# Antibody variants against a tryptophan-centred site on a glutaredoxin domain

A tryptophan on a helix is the landmark of this site on the target, a glutaredoxin domain-containing protein from Bacillales. The binder is an antibody Fv with a heavy chain (HC) and a light chain (LC). Every structure and outcome here is a computer model's prediction about the interface, and none is measured.

Target sequence: MKLYTKTICPKCLWVKSELENAGLAADLVNIDHDEEAKQAIVNAGFLSVPVLEADGKMIGDVKEIVSHIELIAQ

Starting design: VH: EVQLVQSGAEVKKPGESLKISCKGSGYTFTEYLLGWVRQMPGKGLEWMGIILTEDSITRYSPSFQGQVTISADKSITTAYLQWSSLKASDTAMYYCARIDVRNFSFAVDLWGQGTLVTVSS VL: DIVMTQTPLSSPVTLGQPASISCRSSQSLLFSNGRNYLSWLQQRPGQPPRLLIYEASNRFSGVPDRFSGSGAGTDFTLKISRVEAEDVGVYYCMQLRLLRYTFGGGTKVEIK

Structure prediction before any mutation:
């Protein structure tokens, strides 16, 4: 899994803590320093971080991301 | 000035409801997490829970889950701690605290002055 | 939950002498990024807590250099090299791992 982040992002920190609490790993990609990554989420229709990429799907919105993490961890 | 200012002391009876507040000023409220801490008389500090101030998503410590409600109103940069039915054991000092997310420090770098809640018959 | 155990419970100290406070965690506070997420707080009498040390060994802005933190993993120490009257209060270690915060029981530092 990948988690797209920014340098100052409370929501990203929250999602990271949810992943780690669930025992799940994700590669962090900071879009402030990676123009290709920024373009990838923009092309997928996302204007902000966090964005979780799992199984070829991108999920934005903290509540949806957390719900997805909870489903995987069952 | 960067500060957290809490509502004033409260004297209540068991069974009454209460909502206390914590107003952040001098910084961008939604760039930080905010937590609540209980200190019972003569006792140590206890973490109650945290809130993601932009989305109002909460995480409670297990002993406080279902016992209190943490909320925020980002339009007035204010967080709240609330009880639907106070108990005498809720007598304590309550602090709000700001969590810094910069450089992934997670440090609690700013504290409110405290709100004393006294619950007695 | 991660349990934090502080010793001693009380540390009476002569002015100008050192003080040392121990904190042990039930689980490692070391993240994969090599950082130890342990903070030390000071609570002076009648005041809210304040941050002294973050990430085990880094002094927060405005904290005198007589305060130092050390340790890693599960064992951490706060030292005050020369205790001053203003250092009277209760000191807490606090773990910050995974945004599931817990405190040590506190150590009261007082002048004897």
């Amino acid at each position: 899994m990948k988690l797209y982040t920014k340098t100052i992002c409370p929501k990203c920190l929250w999602v990271k803590s949810e992943l780690e609490n669930a025992g799940l790993a994700a590669d962090l990609v900071n879009i402030d320093h990676d123009e290709e990554a920024k373009q990838a989420i923009v092309n997928a229709g996302f204007l902000s971080v966090p964005v979780l990429e799992a199984d070829g799907k991108m999920i934005g919105d903290v509540k949806e991301i957390v719900s997805h993490i909870e489903l995987i961890a069952q | 000035e960067v500060q957290l200012v809490q509502s004033g002391a409260e004297v209540k009876k068991p069974g009454e409801s209460l909502k206390i507040s914590c107003k952040g000023s001098g910084y961008t409220f939604t760039e930080y997490l905010l937590g609540w801490v209980r200190q019972m008389p003569g006792k140590g500090l206890e973490w109650m829970g945290i809130i993601l101030t932009e989305d109002s998503i909460t995480r409670y410590s297990p002993s406080f889950q279902g016992q209190v409600t943490i909320s925020a109103d980002k339009s007035i940069t204010t967080a709240y701690l609330q009880w639907s039915s106070l108990k005498a054991s809720d007598t304590a000092m309550y602090y709000c605290a700001r969590i810094d997310v910069r450089n992934f420090s997670f440090a609690v770098d700013l504290w409110g002055q405290g709100t004393l809640v006294t619950v007695s018959s | 939950d991660i349990v934090m155990t502080q010793t001693p419970l009380s540390s009476p100290v002569t002015l100008g002498q050192p003080a040392s406070i121990s904190c042990r965690s039930s689980q490692s506070l070391l993240f994969s990024n090599g950082r130890n997420y342990l903070s030390w707080l000071q609570q002076r009498p009648g005041q809210p807590p304040r941050l002294l040390i973050y990430e085990a060994s880094n002094r927060f802005s405005g904290v005198p250099d007589r305060f130092s933190g050390s340790g890693a993993g599960t064992d951490f120490t706060l030292k005050i090299s020369r205790v001053e009257a203003e250092d009277v209060g209760v000191y807490y270690c606090m773990q910050l791992r995974l945004l599931r915060y817990t405190f040590g029981g506190g150590t009261k530092v007082e002048i004897k």

Numbering is sequential along each chain, and binder residues carry an HC or LC label. At the start, target Trp14 is surrounded by HC Leu33, HC Ile50, HC Leu52, HC Ile57, HC Arg59 and LC Leu99. Target Pro10 and Leu13 extend this nonpolar surface, while target Lys11 and Glu18 offer charges. Each mutant is made from and compared with the working design, the best variant so far.

## HC I51V and HC R102V

Valine at HC position 51 in CDR-H2 and HC position 102 in CDR-H3 has a neutral predicted effect. HC Ile51 only grazes target Trp14, as does its replacement. HC Arg102 brushes target Ile8, and HC Val102 brushes target Thr7 and Ile8. A hydrogen bond appears between LC Arg100 and target Asn21 without a net benefit, and the starting design is retained.

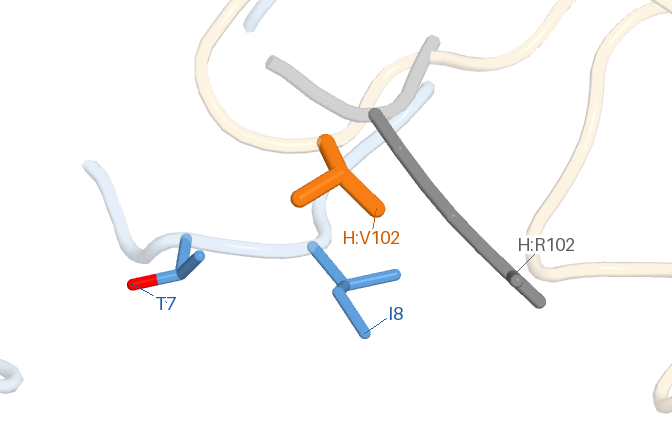
HC R102V beside target Thr7 and Ile8, with the old side chain in gray, the new one in orange and target residues in blue. Dashes in these pictures mark polar contacts in a single prediction; the text follows the consensus of the predictions, so the two can differ.

## HC E54L and HC D55R

Changing HC Glu54 to leucine and HC Asp55 to arginine is expected to hurt greatly. These CDR-H2 acids form salt bridges with target Lys11, and the mutant cannot be placed reliably on the target. Removing negative charge and adding positive charge beside a lysine is a likely cause, though the changes are not tested separately. Neither is kept.

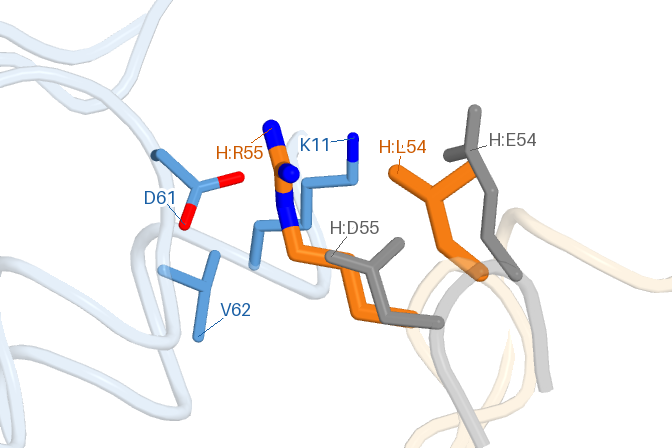
HC E54L and HC D55R, laid onto the earlier design's pose, with target Lys11, Asp61 and Val62.

## LC R100G

With glycine replacing LC Arg100 in CDR-L3, the mutant is about as likely to bind, by the model. The arginine only skims target Asn21, and the glycine makes no consistent contact. This side chain appears dispensable, although the working design keeps it.

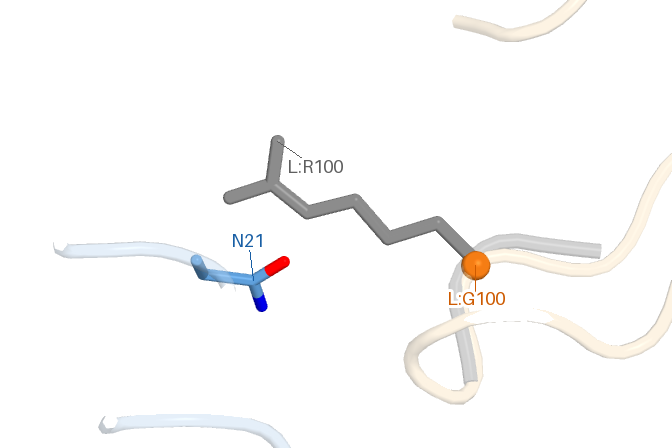
LC R100G beside target Asn21.

## HC L33D and HC D55I

The predicted effect of HC L33D in CDR-H1 with HC D55I in CDR-H2 is strongly negative. In the working design, HC Leu33 lies against target Trp14 and HC Asp55 pairs with target Lys11. The mutant has no dependable modelled arrangement and is set aside. Burying a carboxylate beside the indole ring could be costly, as could losing the salt bridge.

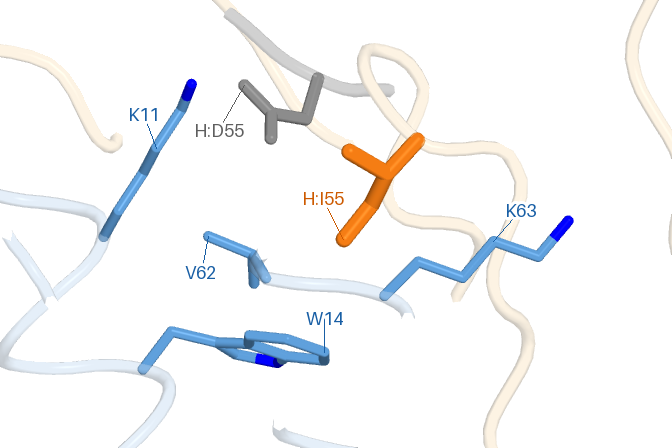
HC D55I with target Lys11, Trp14, Val62 and Lys63.

## HC Y32F and HC I57W

Combining HC Y32F in CDR-H1 with HC I57W in CDR-H2 makes binding less likely, by the model. HC Tyr32 hardly reaches target Pro10, whereas HC Ile57 fits against target Trp14, Val62 and Lys63. A bulky tryptophan may crowd that spot, but the mutant's placement is too uncertain to confirm this. Both changes are dropped.

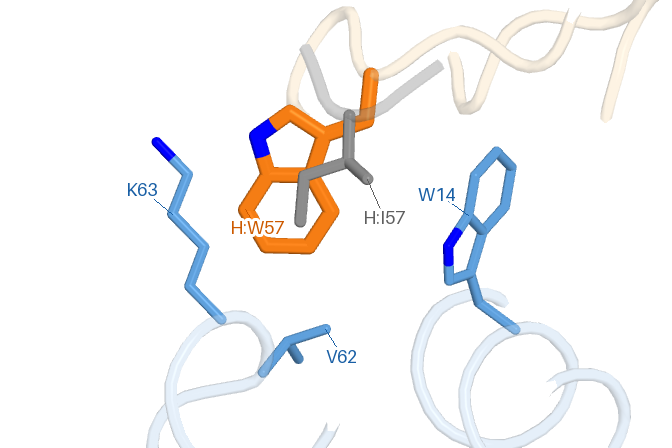
HC I57W with target Trp14, Val62 and Lys63.

## HC L52Y

Tyrosine in place of HC Leu52, in CDR-H2, is expected to hurt severely. The leucine rests on target Lys11 and Trp14, and no reliable complex emerges with tyrosine. The space probably suits a compact aliphatic group better than a long, rigid ring, and leucine stays.

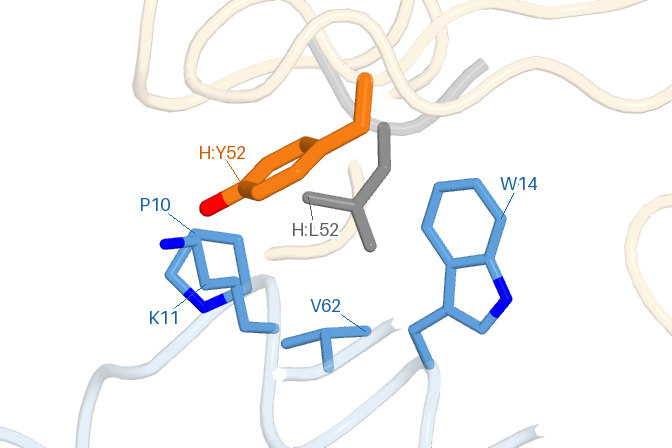
HC L52Y with target Pro10, Lys11, Trp14 and Val62.

## HC L33M

Methionine at HC position 33 is expected neither to help nor to hurt. Where the leucine contacts target Trp14, the methionine also reaches target Pro10 and Leu13, and HC Asp55 now leans on target Lys11. The wider contact brings no predicted advantage, suggesting that either nonpolar side chain suffices. The working design is unchanged.

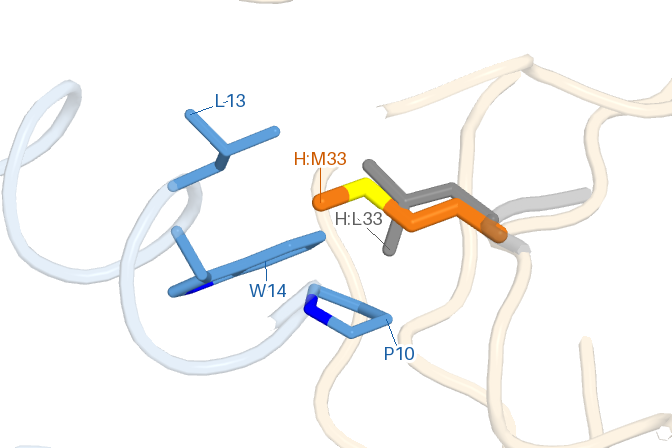
HC L33M with target Pro10, Leu13 and Trp14.

## HC F106I

Replacing HC Phe106 in CDR-H3 with isoleucine has a strongly positive predicted effect. Both side chains sit against target Leu13, so the contacts alone do not explain the gain. The smaller, branched residue may fit more easily or let the loop settle better. This mutant becomes the working design.

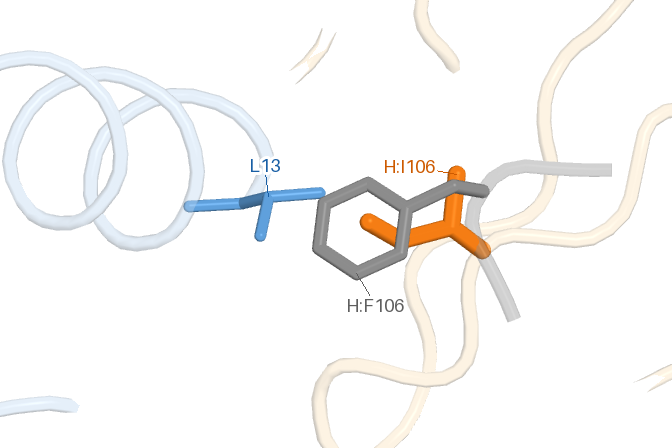
HC F106I beside target Leu13.

## HC L52W

With tryptophan at HC position 52, the mutant is far less likely to bind, by the model. HC Leu52 now nestles among target Pro10, Lys11 and Trp14, while the mutant finds no convincing orientation. As with tyrosine, an aromatic ring seems too large here, and the change is discarded.

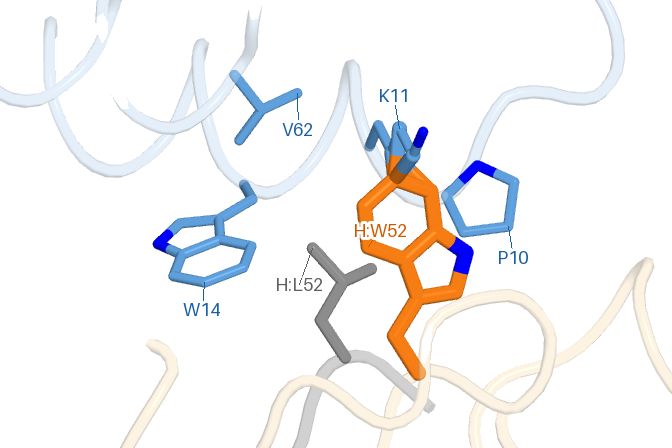
HC L52W with target Pro10, Lys11, Trp14 and Val62.

## HC V101F and LC L99V

HC V101F in CDR-H3 and LC L99V in CDR-L3 are together expected to hurt greatly. HC Val101 covers target Pro10 and Leu13, whereas phenylalanine meets target Cys12 and Leu13. Shortening LC Leu99 gives up target Leu13 and Trp14, leaving only target Ser17.

Elsewhere, HC Ile57 loses target Val62, and HC Phe104 loses target Cys12 and Leu13. HC Asn103 gains a hydrogen bond to target Asn30, and LC Phe31 reaches target Leu28. The pattern suggests a shifted interface that trades central packing for peripheral contacts. Either change could be responsible, and neither is kept.

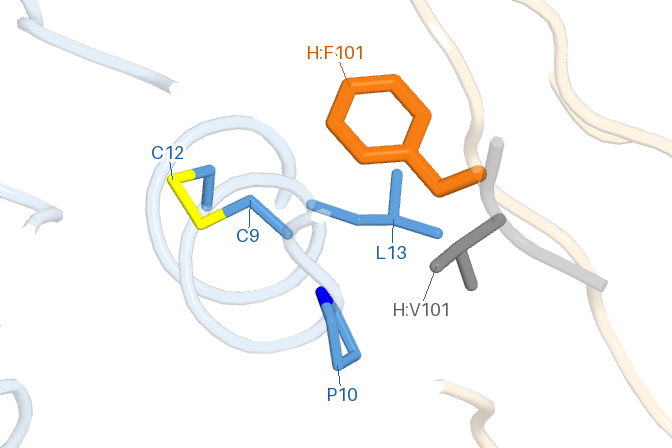
HC V101F with target Cys9, Pro10, Cys12 and Leu13.

## HC L52R and HC V101T

For HC L52R paired with HC V101T, the predicted effect is strongly negative. Both original residues touch target Pro10, with HC Leu52 also against target Lys11 and Trp14, and HC Val101 against target Leu13. The mutant yields no trustworthy complex and is dropped. Arginine may crowd the site or repel the lysine, while threonine may bring a hydroxyl onto a nonpolar surface.

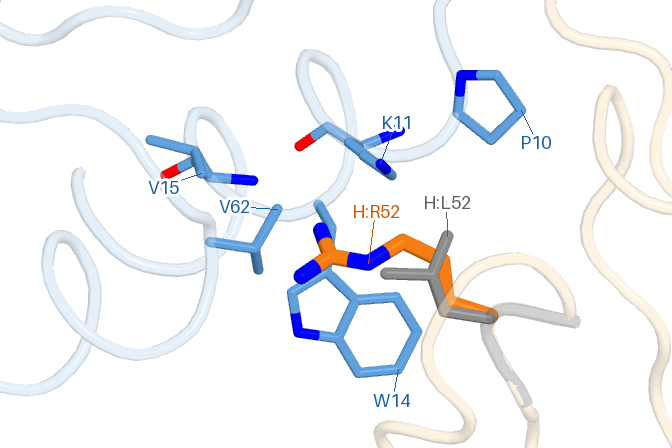
HC L52R, laid onto the earlier design's pose, with target Pro10, Lys11, Trp14, Val15 and Val62.

## HC E31Q and HC R59G

A mutant carrying HC E31Q in CDR-H1 and HC R59G in CDR-H2 is much less likely to bind, by the model. Glutamine preserves the glutamate's contact with target Ile8. HC Arg59, however, lies along target Trp14, hydrogen-bonds to target Ser17 and forms a salt bridge with target Glu18, while glycine retains only a faint touch on the tryptophan. Losing the arginine is therefore the more plausible cause, though it is not isolated. The working design stands.

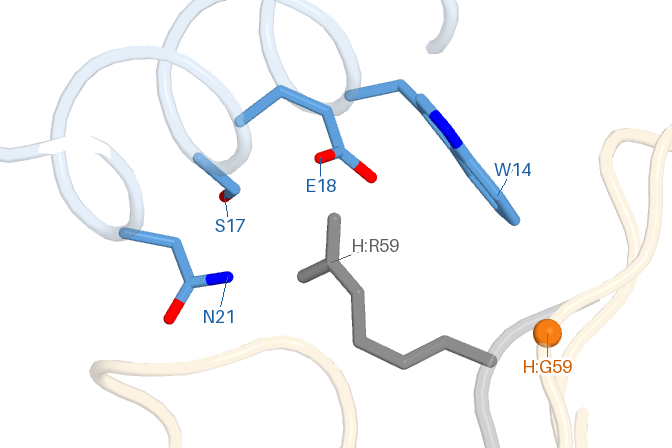
HC R59G with target Trp14, Ser17, Glu18 and Asn21.

## LC F31D and LC L98G

LC F31D in CDR-L1 and LC L98G in CDR-L3 are together expected to help. LC Phe31 rests against target Lys16 and Glu20, and aspartate instead forms a salt bridge with that lysine. LC Leu98 lies on target Glu20 and Asn21, and glycine instead makes a backbone hydrogen bond to that asparagine. Polar partners seem to suit this edge better than hydrophobic ones, although the credit cannot be divided. Both changes join HC F106I in the working design.

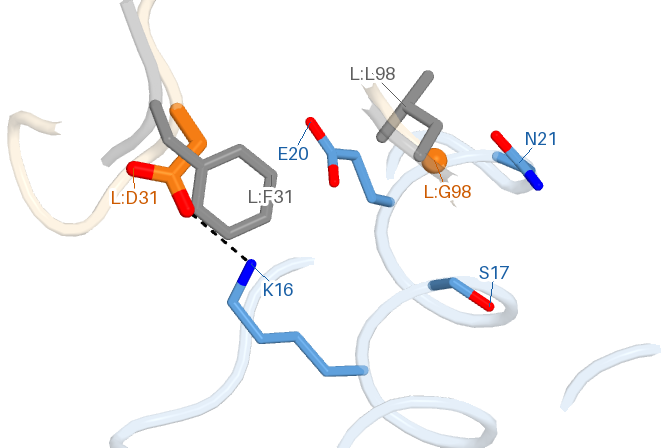
LC F31D and LC L98G with target Lys16, Ser17, Glu20 and Asn21.

## HC I51R and HC S105Y

Introducing HC I51R in CDR-H2 with HC S105Y in CDR-H3 has a negative predicted effect. HC position 51 is at the fringe of target Trp14 with either side chain, and HC position 105 has no stable target contact before or after. The contacts leave the decline unexplained, and the changes are not carried forward.

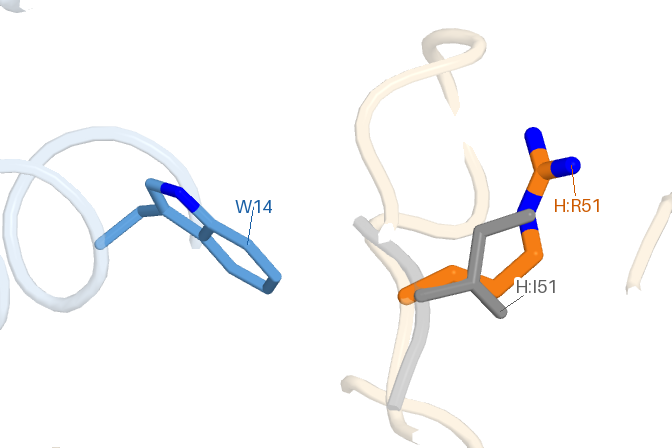
HC I51R beside target Trp14.

## HC T58M

Changing HC Thr58 in CDR-H2 to methionine leaves predicted binding about level. Both residues make only glancing contact with target Trp14. The neighbouring HC Ile57 loses its contact with target Val62 at no evident cost, and the working design keeps threonine.

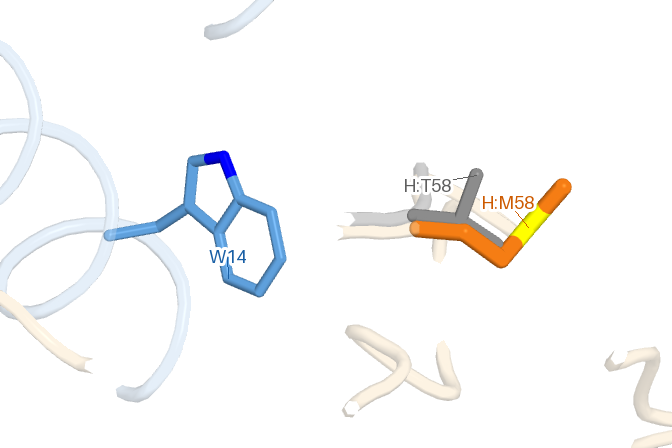
HC T58M beside target Trp14.

## HC E54D and HC I57L

The predicted effect of HC E54D with HC I57L, both in CDR-H2, is neutral. Aspartate maintains the packing and salt bridge with target Lys11, and leucine still meets target Trp14, Val62 and Lys63. Conserving charge and aliphatic bulk appears sufficient, but neither change is adopted.

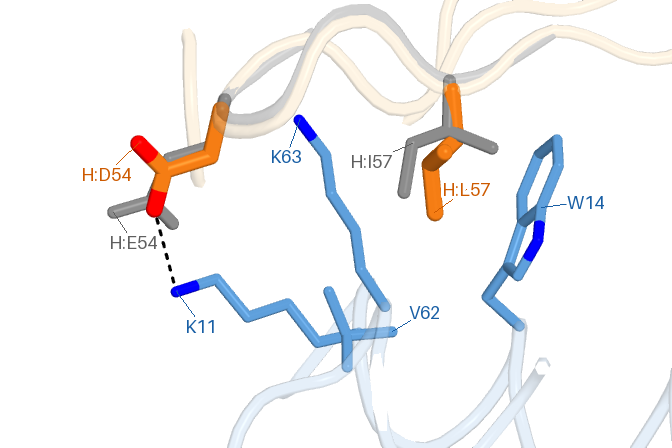
HC E54D and HC I57L with target Lys11, Trp14, Val62 and Lys63.

## The final design

The best variant overall carries HC F106I, LC F31D and LC L98G. By the model, it is far more likely to bind than the starting design, and its interface is predicted with confidence.

Final sequence: VH: EVQLVQSGAEVKKPGESLKISCKGSGYTFTEYLLGWVRQMPGKGLEWMGIILTEDSITRYSPSFQGQVTISADKSITTAYLQWSSLKASDTAMYYCARIDVRNFSIAVDLWGQGTLVTVSS VL: DIVMTQTPLSSPVTLGQPASISCRSSQSLLDSNGRNYLSWLQQRPGQPPRLLIYEASNRFSGVPDRFSGSGAGTDFTLKISRVEAEDVGVYYCMQLRGLRYTFGGGTKVEIK

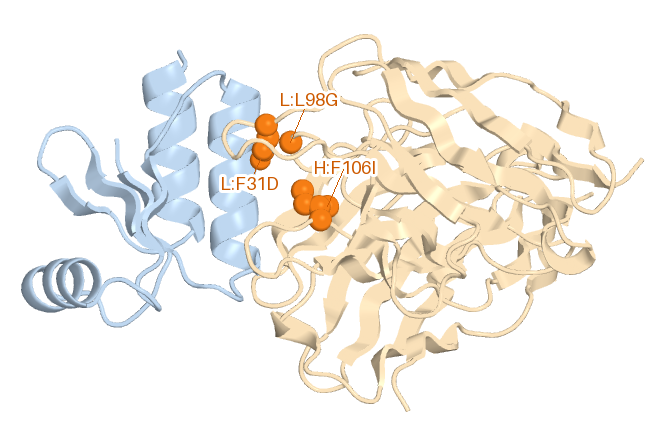
The whole final complex, with the target in pale blue, the binder in pale orange and side chains that differ from the start as orange spheres.

## What this target wants from a binder

The predictions favor moderately sized aliphatic side chains over target Pro10, Leu13 and Trp14. HC Leu33, HC Ile50, HC Leu52, HC Ile57, HC Val101, HC Ile106 and LC Leu99 form this core, with methionine tolerated at HC position 33 and leucine at HC position 57. Isoleucine is much preferred to phenylalanine at HC position 106. An aromatic ring does find room at HC Phe104, which spans target Thr5, Cys12, Leu13, Lys16 and Leu28.

Around the core, the favored design matches the target's charges: an acid at HC position 54 for target Lys11, HC Arg59 for target Glu18, LC Asp31 for target Lys16 and LC Arg97 for target Glu20. LC Gly98 adds a backbone hydrogen bond to target Asn21.

The predictions argue most directly against large aromatics at HC position 52. Paired changes also suggest avoiding positive charge near target Lys11, charged or polar groups in the core, extra bulk at HC positions 57 and 101, and shortening of HC Arg59 or LC Leu99.